# Reshaping a nanobody against a DUF1934 protein

The surface covered by the starting nanobody consisted of β-strands rich in nonpolar side chains, bordered by loops bearing acidic and polar groups. It belonged to a DUF1934 domain-containing protein from Erysipelotrichaceae. The structures and binding effects described here, however plausible, were computed rather than measured.

Target sequence: MHQHLYTKESQDLYVGEATYDIYDDYEQISYQELDGAKVTLRVYDDHAQIERVGDVHSILTFKENDDTTNLIKSEYGDMNIDLFTHLYRKSDNQVIIAYDVLQSHEHDGFKITFTMKGDLNEYN

Starting nanobody: EVQLVESGGGLVQPGRSLTLSCAASGFSLSNTIYGWYRQAPGKQRELVAAILNGSTIYADSVKGRFTISRDNAKNSIYLQMNSLRPEDTALYYCAAPGIFRSRKYWGQGTQVTVSS

Folding the sequences together gives this model.
Amino acid sequence: MHQHLYTKESQDLYVGEATYDIYDDYEQISYQELDGAKVTLRVYDDHAQIERVGDVHSILTFKENDDTTNLIKSEYGDMNIDLFTHLYRKSDNQVIIAYDVLQSHEHDGFKITFTMKGDLNEYN
Amino acid sequence: EVQLVESGGGLVQPGRSLTLSCAASGFSLSNTIYGWYRQAPGKQRELVAAILNGSTIYADSVKGRFTISRDNAKNSIYLQMNSLRPEDTALYYCAAPGIFRSRKYWGQGTQVTVSS
Repeated sequence: MHQHLYTKESQDLYVGEATYDIYDDYEQISYQELDGAKVTLRVYDDHAQIERVGDVHSILTFKENDDTTNLIKSEYGDMNIDLFTHLYRKSDNQVIIAYDVLQSHEHDGFKITFTMKGDLNEYN
Repeated sequence: EVQLVESGGGLVQPGRSLTLSCAASGFSLSNTIYGWYRQAPGKQRELVAAILNGSTIYADSVKGRFTISRDNAKNSIYLQMNSLRPEDTALYYCAAPGIFRSRKYWGQGTQVTVSS
């Protein structure tokens, strides 16, 4: 099943088709960015996971009010990024994630919004 | 808007050093992987070094000779290239592949030529 997906980071936006799948513990939204990178959003009850396969392979976990250490793999070795998630909300057609990078001295942090339109929201 | 501007290339003799600079704007350095790539004539573009916060990686061909670093105050990424060899001759690009970005940003490149 394909859905229209809107994703927005601080300065980036994706708009396009996405595949929606349901598993025992999570829902999965998958899409390919225009540059060929493959993105998989896994939506659990208490956390989200965003996997991106492009020039590097990242798997980021976002758990509300918690720290995560996240792996970024490349052909020349691995890197890590530590995140703190302020907000994880899911609704009928949205997943919202607000977070900080723990090694950063930047104010406010970042926000990612996934907005889905189409079959997933066929109810009154 | 996102911009990456490289500088510091030039013609140098083997064994000498150069420092490349990449001025970044429109990005937070903390949540973006910055990389130096190079492309020699007739070859594919290859990753030379990358930095995310304090974590670094290097291509095997440059380990021990090149050092990537960043300056948060100047929002800039540097590549210190020591013990340069003719095979390091290439157009060097600064790029931001972005962990959370939907698109990849490239600079225009700066030429490094190592020859006798």

Numbering runs sequentially along each chain, not by an antibody scheme, and residues belong to the nanobody unless assigned to the target. Each mutant was made from the best design so far, and only improvements were carried forward.

## F100K+Y105A

In CDR3, Phe100 packed against target Leu60, Phe62, Tyr99 and Ile112, while Tyr105 had no lasting contact. Predicted binding after F100K+Y105A was weaker. The mutant could not be placed reliably, plausibly because lysine brought charge into a nonpolar patch, although losing Tyr105 may have contributed.

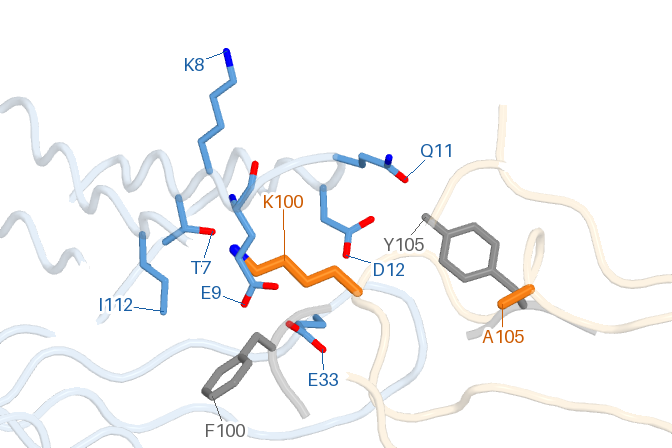
F100K+Y105A laid onto the earlier pose, with old side chains gray, new ones orange and target residues, including Asp12, Glu33 and Ile112, blue. The close-ups each come from a single predicted structure, whose polar contacts are dashed; the description keeps to bonds found in a majority of the models.

## F27N

Phe27 in CDR1 made no steady contact with the target. Relative to the best design so far, F27N probably bound worse in the model. No dependable binding pose emerged, suggesting that Phe27 supported the loop from within.

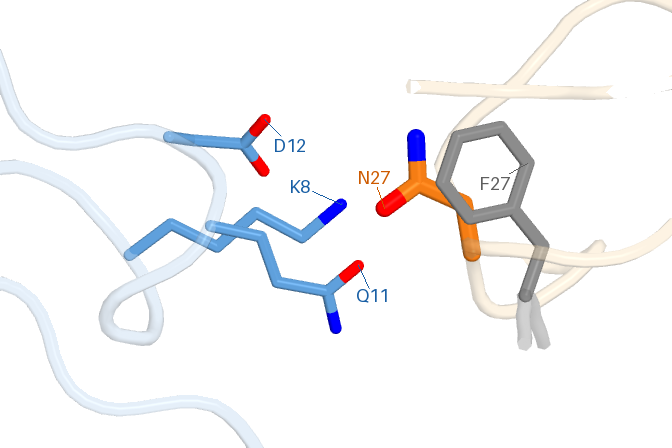
F27N with target Lys8, Gln11 and Asp12.

## F27M

Methionine next replaced the same phenylalanine. Following F27M, the nanobody was expected to bind about as tightly as before. Met27 also lacked steady target contacts, but its nonpolar bulk may have provided support that asparagine could not.

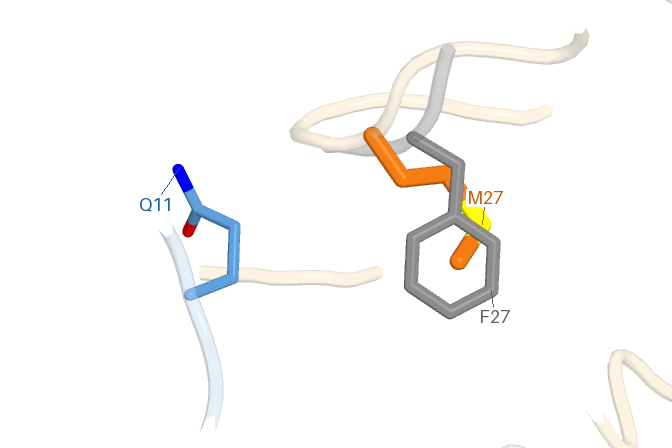
F27M with target Gln11.

## P97I

Pro97 in CDR3 only grazed target Asp55. Predicted binding strength for P97I seemed higher than for the best design so far, and the mutation was kept. Ile97 found no steady partner, but Ser102 gained a hydrogen bond to target Arg52, while Phe100 left target Phe62. Removing proline's backbone constraint may have let the loop settle differently.

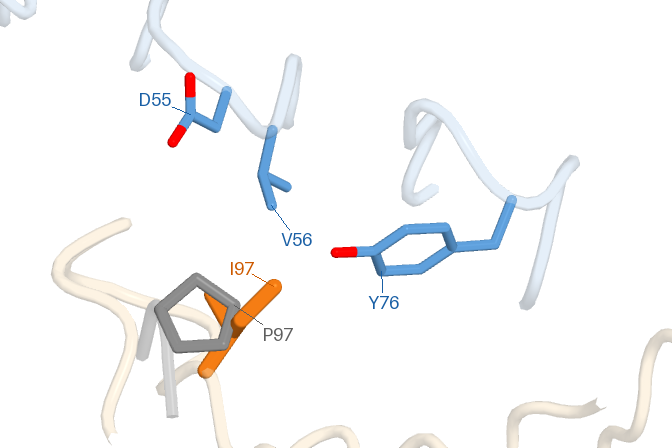
P97I with target Asp55, Val56 and Tyr76.

## Y34F

Tyr34 in CDR1 lay away from the target. Computed binding after Y34F was stronger, and the mutation was retained. Phe34 remained out of contact, but Ile33 packed against target Val56 and Phe100 regained target Phe62. Deleting the hydroxyl presumably acted through the nanobody's internal packing.

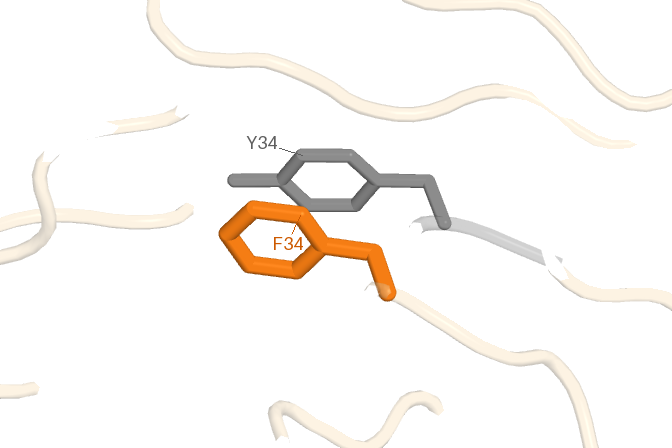
Y34F, with no target residue close enough to draw.

## I33P

Ile33 in CDR1 rested against target Val56 and Met79. Relative to the best design so far, I33P was predicted to bind far worse. No reliable pose was found. Proline removed both a branched side chain and a backbone hydrogen-bond donor, and may have distorted this segment.

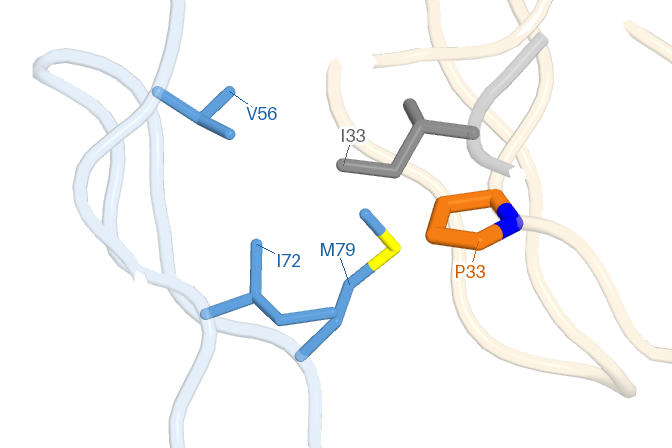
I33P with target Val56, Ile72 and Met79.

## S55R+Y58F

In CDR2, Ser55 touched target Met79 and hydrogen-bonded to the backbone of target Asn80, while Tyr58 brushed target Tyr76. Following S55R+Y58F, the nanobody was expected to bind less tightly. Arg55 kept the packing but lost the hydrogen bond, and Phe58 remained peripheral. A new salt bridge from Arg101 to target Asp12 apparently did not compensate, and neither mutation could be blamed alone.

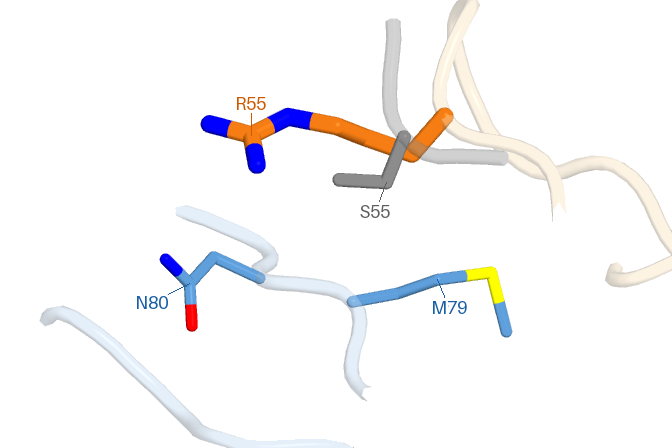
S55R with target Met79 and Asn80.

## I51F+R101V

Ile51 in CDR2 scarcely reached target Met79, and Arg101 in CDR3 grazed target Asp12, Leu13 and Glu33. Modelled binding strength for I51F+R101V seemed far lower than for the best design so far. Both replacements also made only marginal contacts, which left the large loss unexplained.

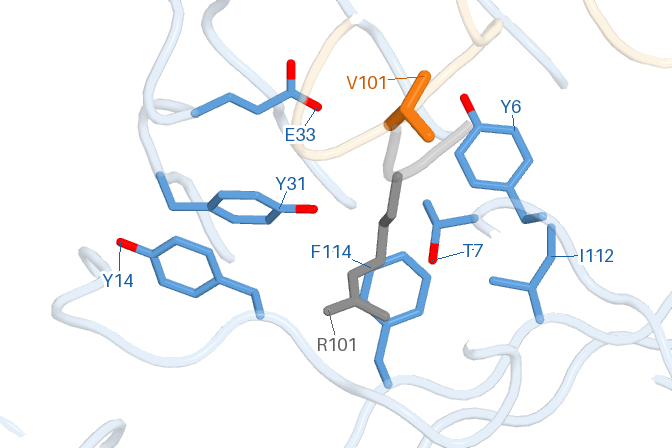
R101V with target residues including Tyr14, Tyr31 and Glu33.

## I51Y+R101W

The same two lightly engaged residues both became aromatic. Predicted binding after I51Y+R101W was much weaker. Trp101 packed against target Leu5 and Leu13, but Ile99 lost target Ile72. Both double mutants put a ring at position 51, so crowding within the nanobody was a possible, unproven, common cause.

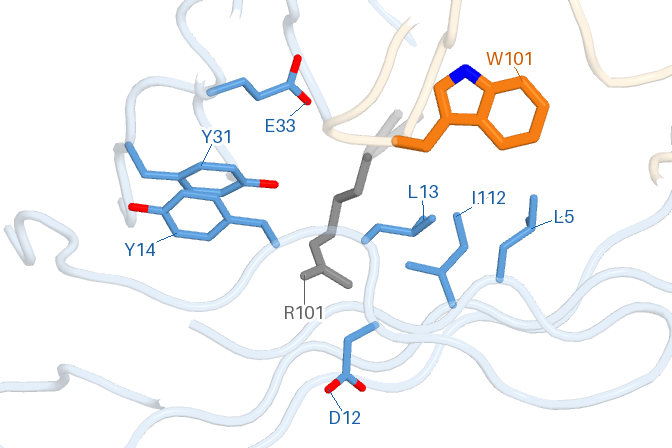
R101W with target residues including Leu5, Leu13 and Glu33.

## S55M

Ser55, the partner of target Met79 and Asn80, was now changed alone. Relative to the best design so far, S55M probably bound about the same in the model. Met55 packed against both residues, perhaps offsetting the lost hydrogen bond, which therefore appeared dispensable.

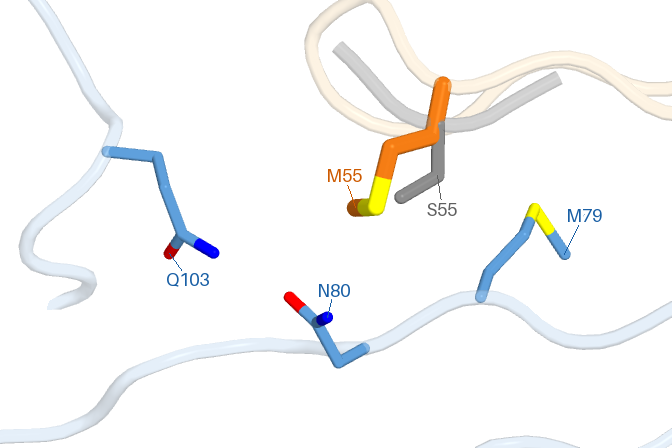
S55M with target Met79, Asn80 and Gln103.

## I57N+S102D

Ile57 in CDR2 lay against target Tyr76, Gly77 and Met79, and the backbone of Ser102 in CDR3 hydrogen-bonded to target Arg52. Following I57N+S102D, the nanobody was expected to bind more tightly, and both mutations were kept.

The pose shifted. Asn57 hydrogen-bonded to the backbone of target Tyr76. Asp102 formed a salt bridge with target Arg52 and a hydrogen bond to the backbone of target Asp55, despite that residue's like charge. Ile33 left target Val56 and Met79 for target Tyr76, and framework Tyr37 engaged target Glu75 and Tyr76. The new interactions plausibly outweighed the lost packing, although the credit could not be divided between the mutations.

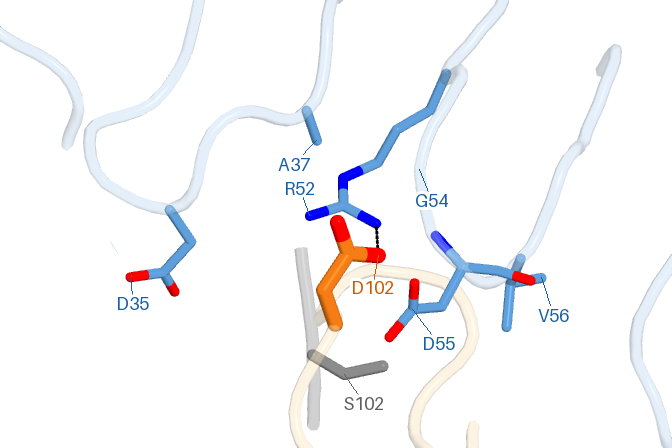
S102D with target residues including Asp35, Arg52 and Asp55, the old binder laid onto the new pose.

## F100Q

In the shifted pose, Phe100 packed against target Leu60. Computed binding strength for F100Q seemed lower than for the best design so far. Gln100 only brushed target Leu5, Arg52 and Leu60. As with lysine, a polar side chain appeared ill suited to this site.

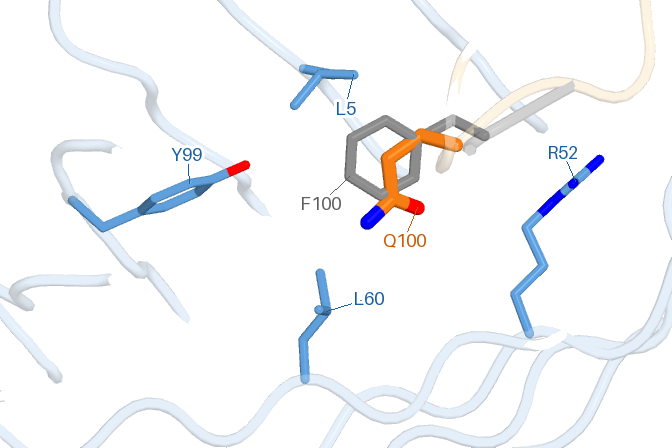
F100Q with target Leu5, Arg52, Leu60 and Tyr99.

## S30T+K104Y

Ser30 in CDR1 touched target Val101 and Phe110 and hydrogen-bonded to target Glu106. Lys104 in CDR3 lay against target Tyr76 and formed a salt bridge with target Glu75. Predicted binding after S30T+K104Y was weaker. Thr30 added contact with target Ser104 but lost its hydrogen bond, while Tyr104 replaced the salt bridge with a hydrogen bond. Either change could have been responsible.

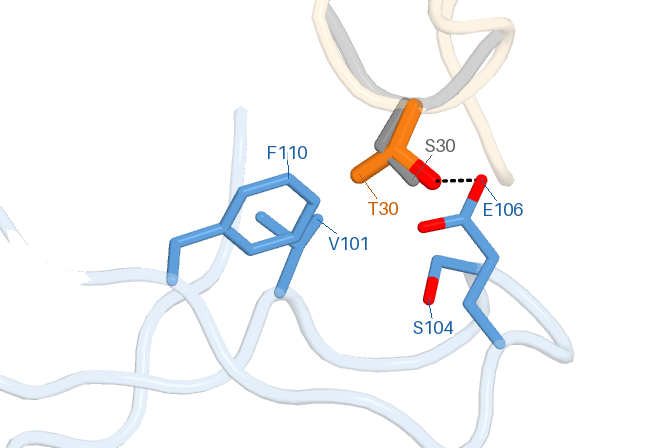
S30T with target Val101, Ser104, Glu106 and Phe110.

## N57W+K104I

Asn57 bonded to the backbone of target Tyr76, and Lys104 paired with target Glu75. Relative to the best design so far, N57W+K104I was predicted to bind far worse. Trp57 kept the hydrogen bond and added packing, but Ile104 lost target Glu75 and Tyr76, and Ala96 lost its backbone hydrogen bond to that tyrosine. Together the mutations probably loosened the hold on this target loop.

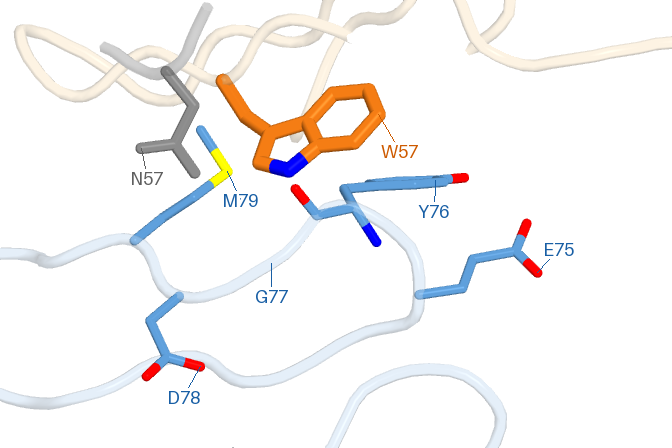
N57W with target residues Glu75 through Met79.

## I97Y

Ile97 by now packed against target Val56 and Tyr76. Following I97Y, the nanobody was expected to bind less tightly. Tyr97 kept both partners, but Ala96 and Lys104 lost contacts with the target's Tyr76 loop, suggesting that the larger ring displaced its neighbors.

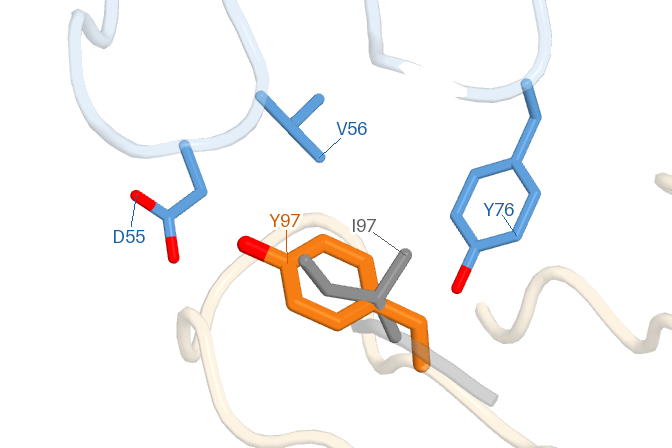
I97Y with target Asp55, Val56 and Tyr76.

## S28I+K104H

Ser28 in CDR1 hydrogen-bonded to target Glu9, and Lys104 still engaged target Glu75 and Tyr76. Predicted binding strength for S28I+K104H seemed higher than for the best design so far, and both mutations were kept. Ile28 packed against target Phe110, while His104 kept both partners and exchanged the salt bridge for a hydrogen bond to target Tyr76. The salt bridge thus appeared nonessential, though the gain could have come from either site.

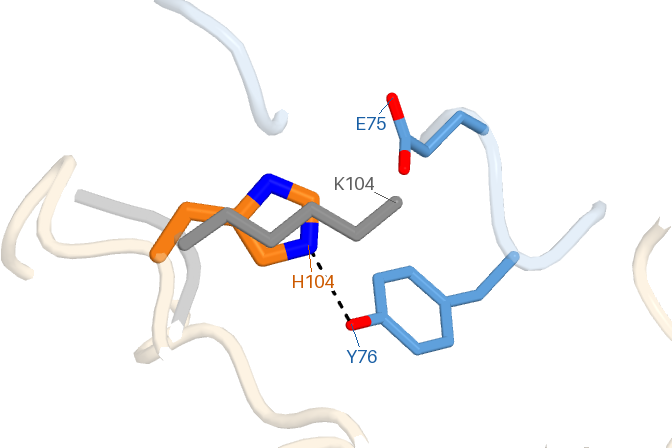
K104H with target Glu75 and Tyr76.

## N53V+R101T

Asn53 in CDR2 touched target Ser104, and Arg101 skimmed target Leu13 and Arg52. Computed binding after N53V+R101T was about the same. Val53 additionally reached target Val101 and Gln103, and Thr101 stayed peripheral. The extra contacts brought no evident net benefit.

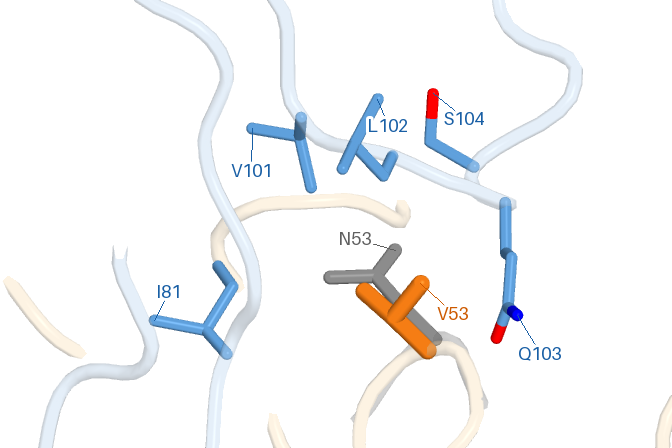
N53V with target residues including Val101, Gln103 and Ser104.

## I33W+D102F

Ile33 packed against target Tyr76, while Asp102 paired with target Arg52 and touched target Asp35, Gly54 and Asp55. Modelled binding strength for I33W+D102F seemed far lower than for the best design so far. The mutant had no trustworthy pose. Crowding by tryptophan, loss of the aspartate's polar bonds, or both could have been the cause.

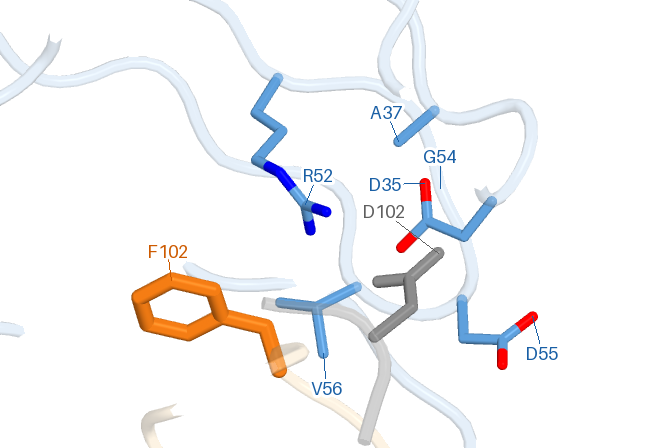
D102F laid onto the earlier pose, with target residues including Asp35, Arg52 and Asp55.

## What the target wants from a binder

The best design overall was S28I+Y34F+I57N+P97I+S102D+K104H. It was predicted to bind far better than the starting nanobody, with a confidently modelled interface.

Final sequence: EVQLVESGGGLVQPGRSLTLSCAASGFILSNTIFGWYRQAPGKQRELVAAILNGSTNYADSVKGRFTISRDNAKNSIYLQMNSLRPEDTALYYCAAIGIFRDRHYWGQGTQVTVSS

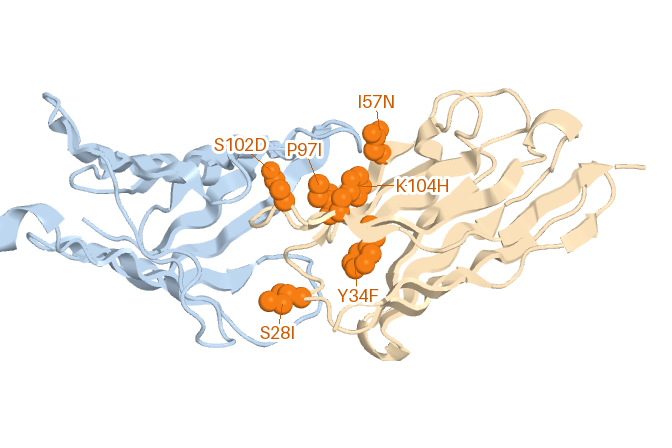
The final complex, with the target pale blue, the nanobody pale orange and the mutated side chains as orange spheres.

The predictions favored surrounding target Tyr76 with packing from Ile33, Tyr37, Leu47 and Ile97, and with hydrogen bonds from Asn57, His104 and the Ala96 backbone. They favored nonpolar side chains over the target's strands: Phe100 on target Leu60, Ile99 and Leu52 on target Ile72, and Ile28 on target Phe110. Asp102 supplied a small acidic partner for target Arg52. The residues at 28, 57, 102 and 104 arrived in pairs, so their individual worth remained uncertain.

Away from the interface, the predictions preferred phenylalanine at 34 and nonpolar bulk at 27. They disfavored polar residues at 100, proline at 33 and tyrosine at 97. Less certainly, because only double mutants tested them, they also disfavored aromatic rings at 33, 51, 57 and 102.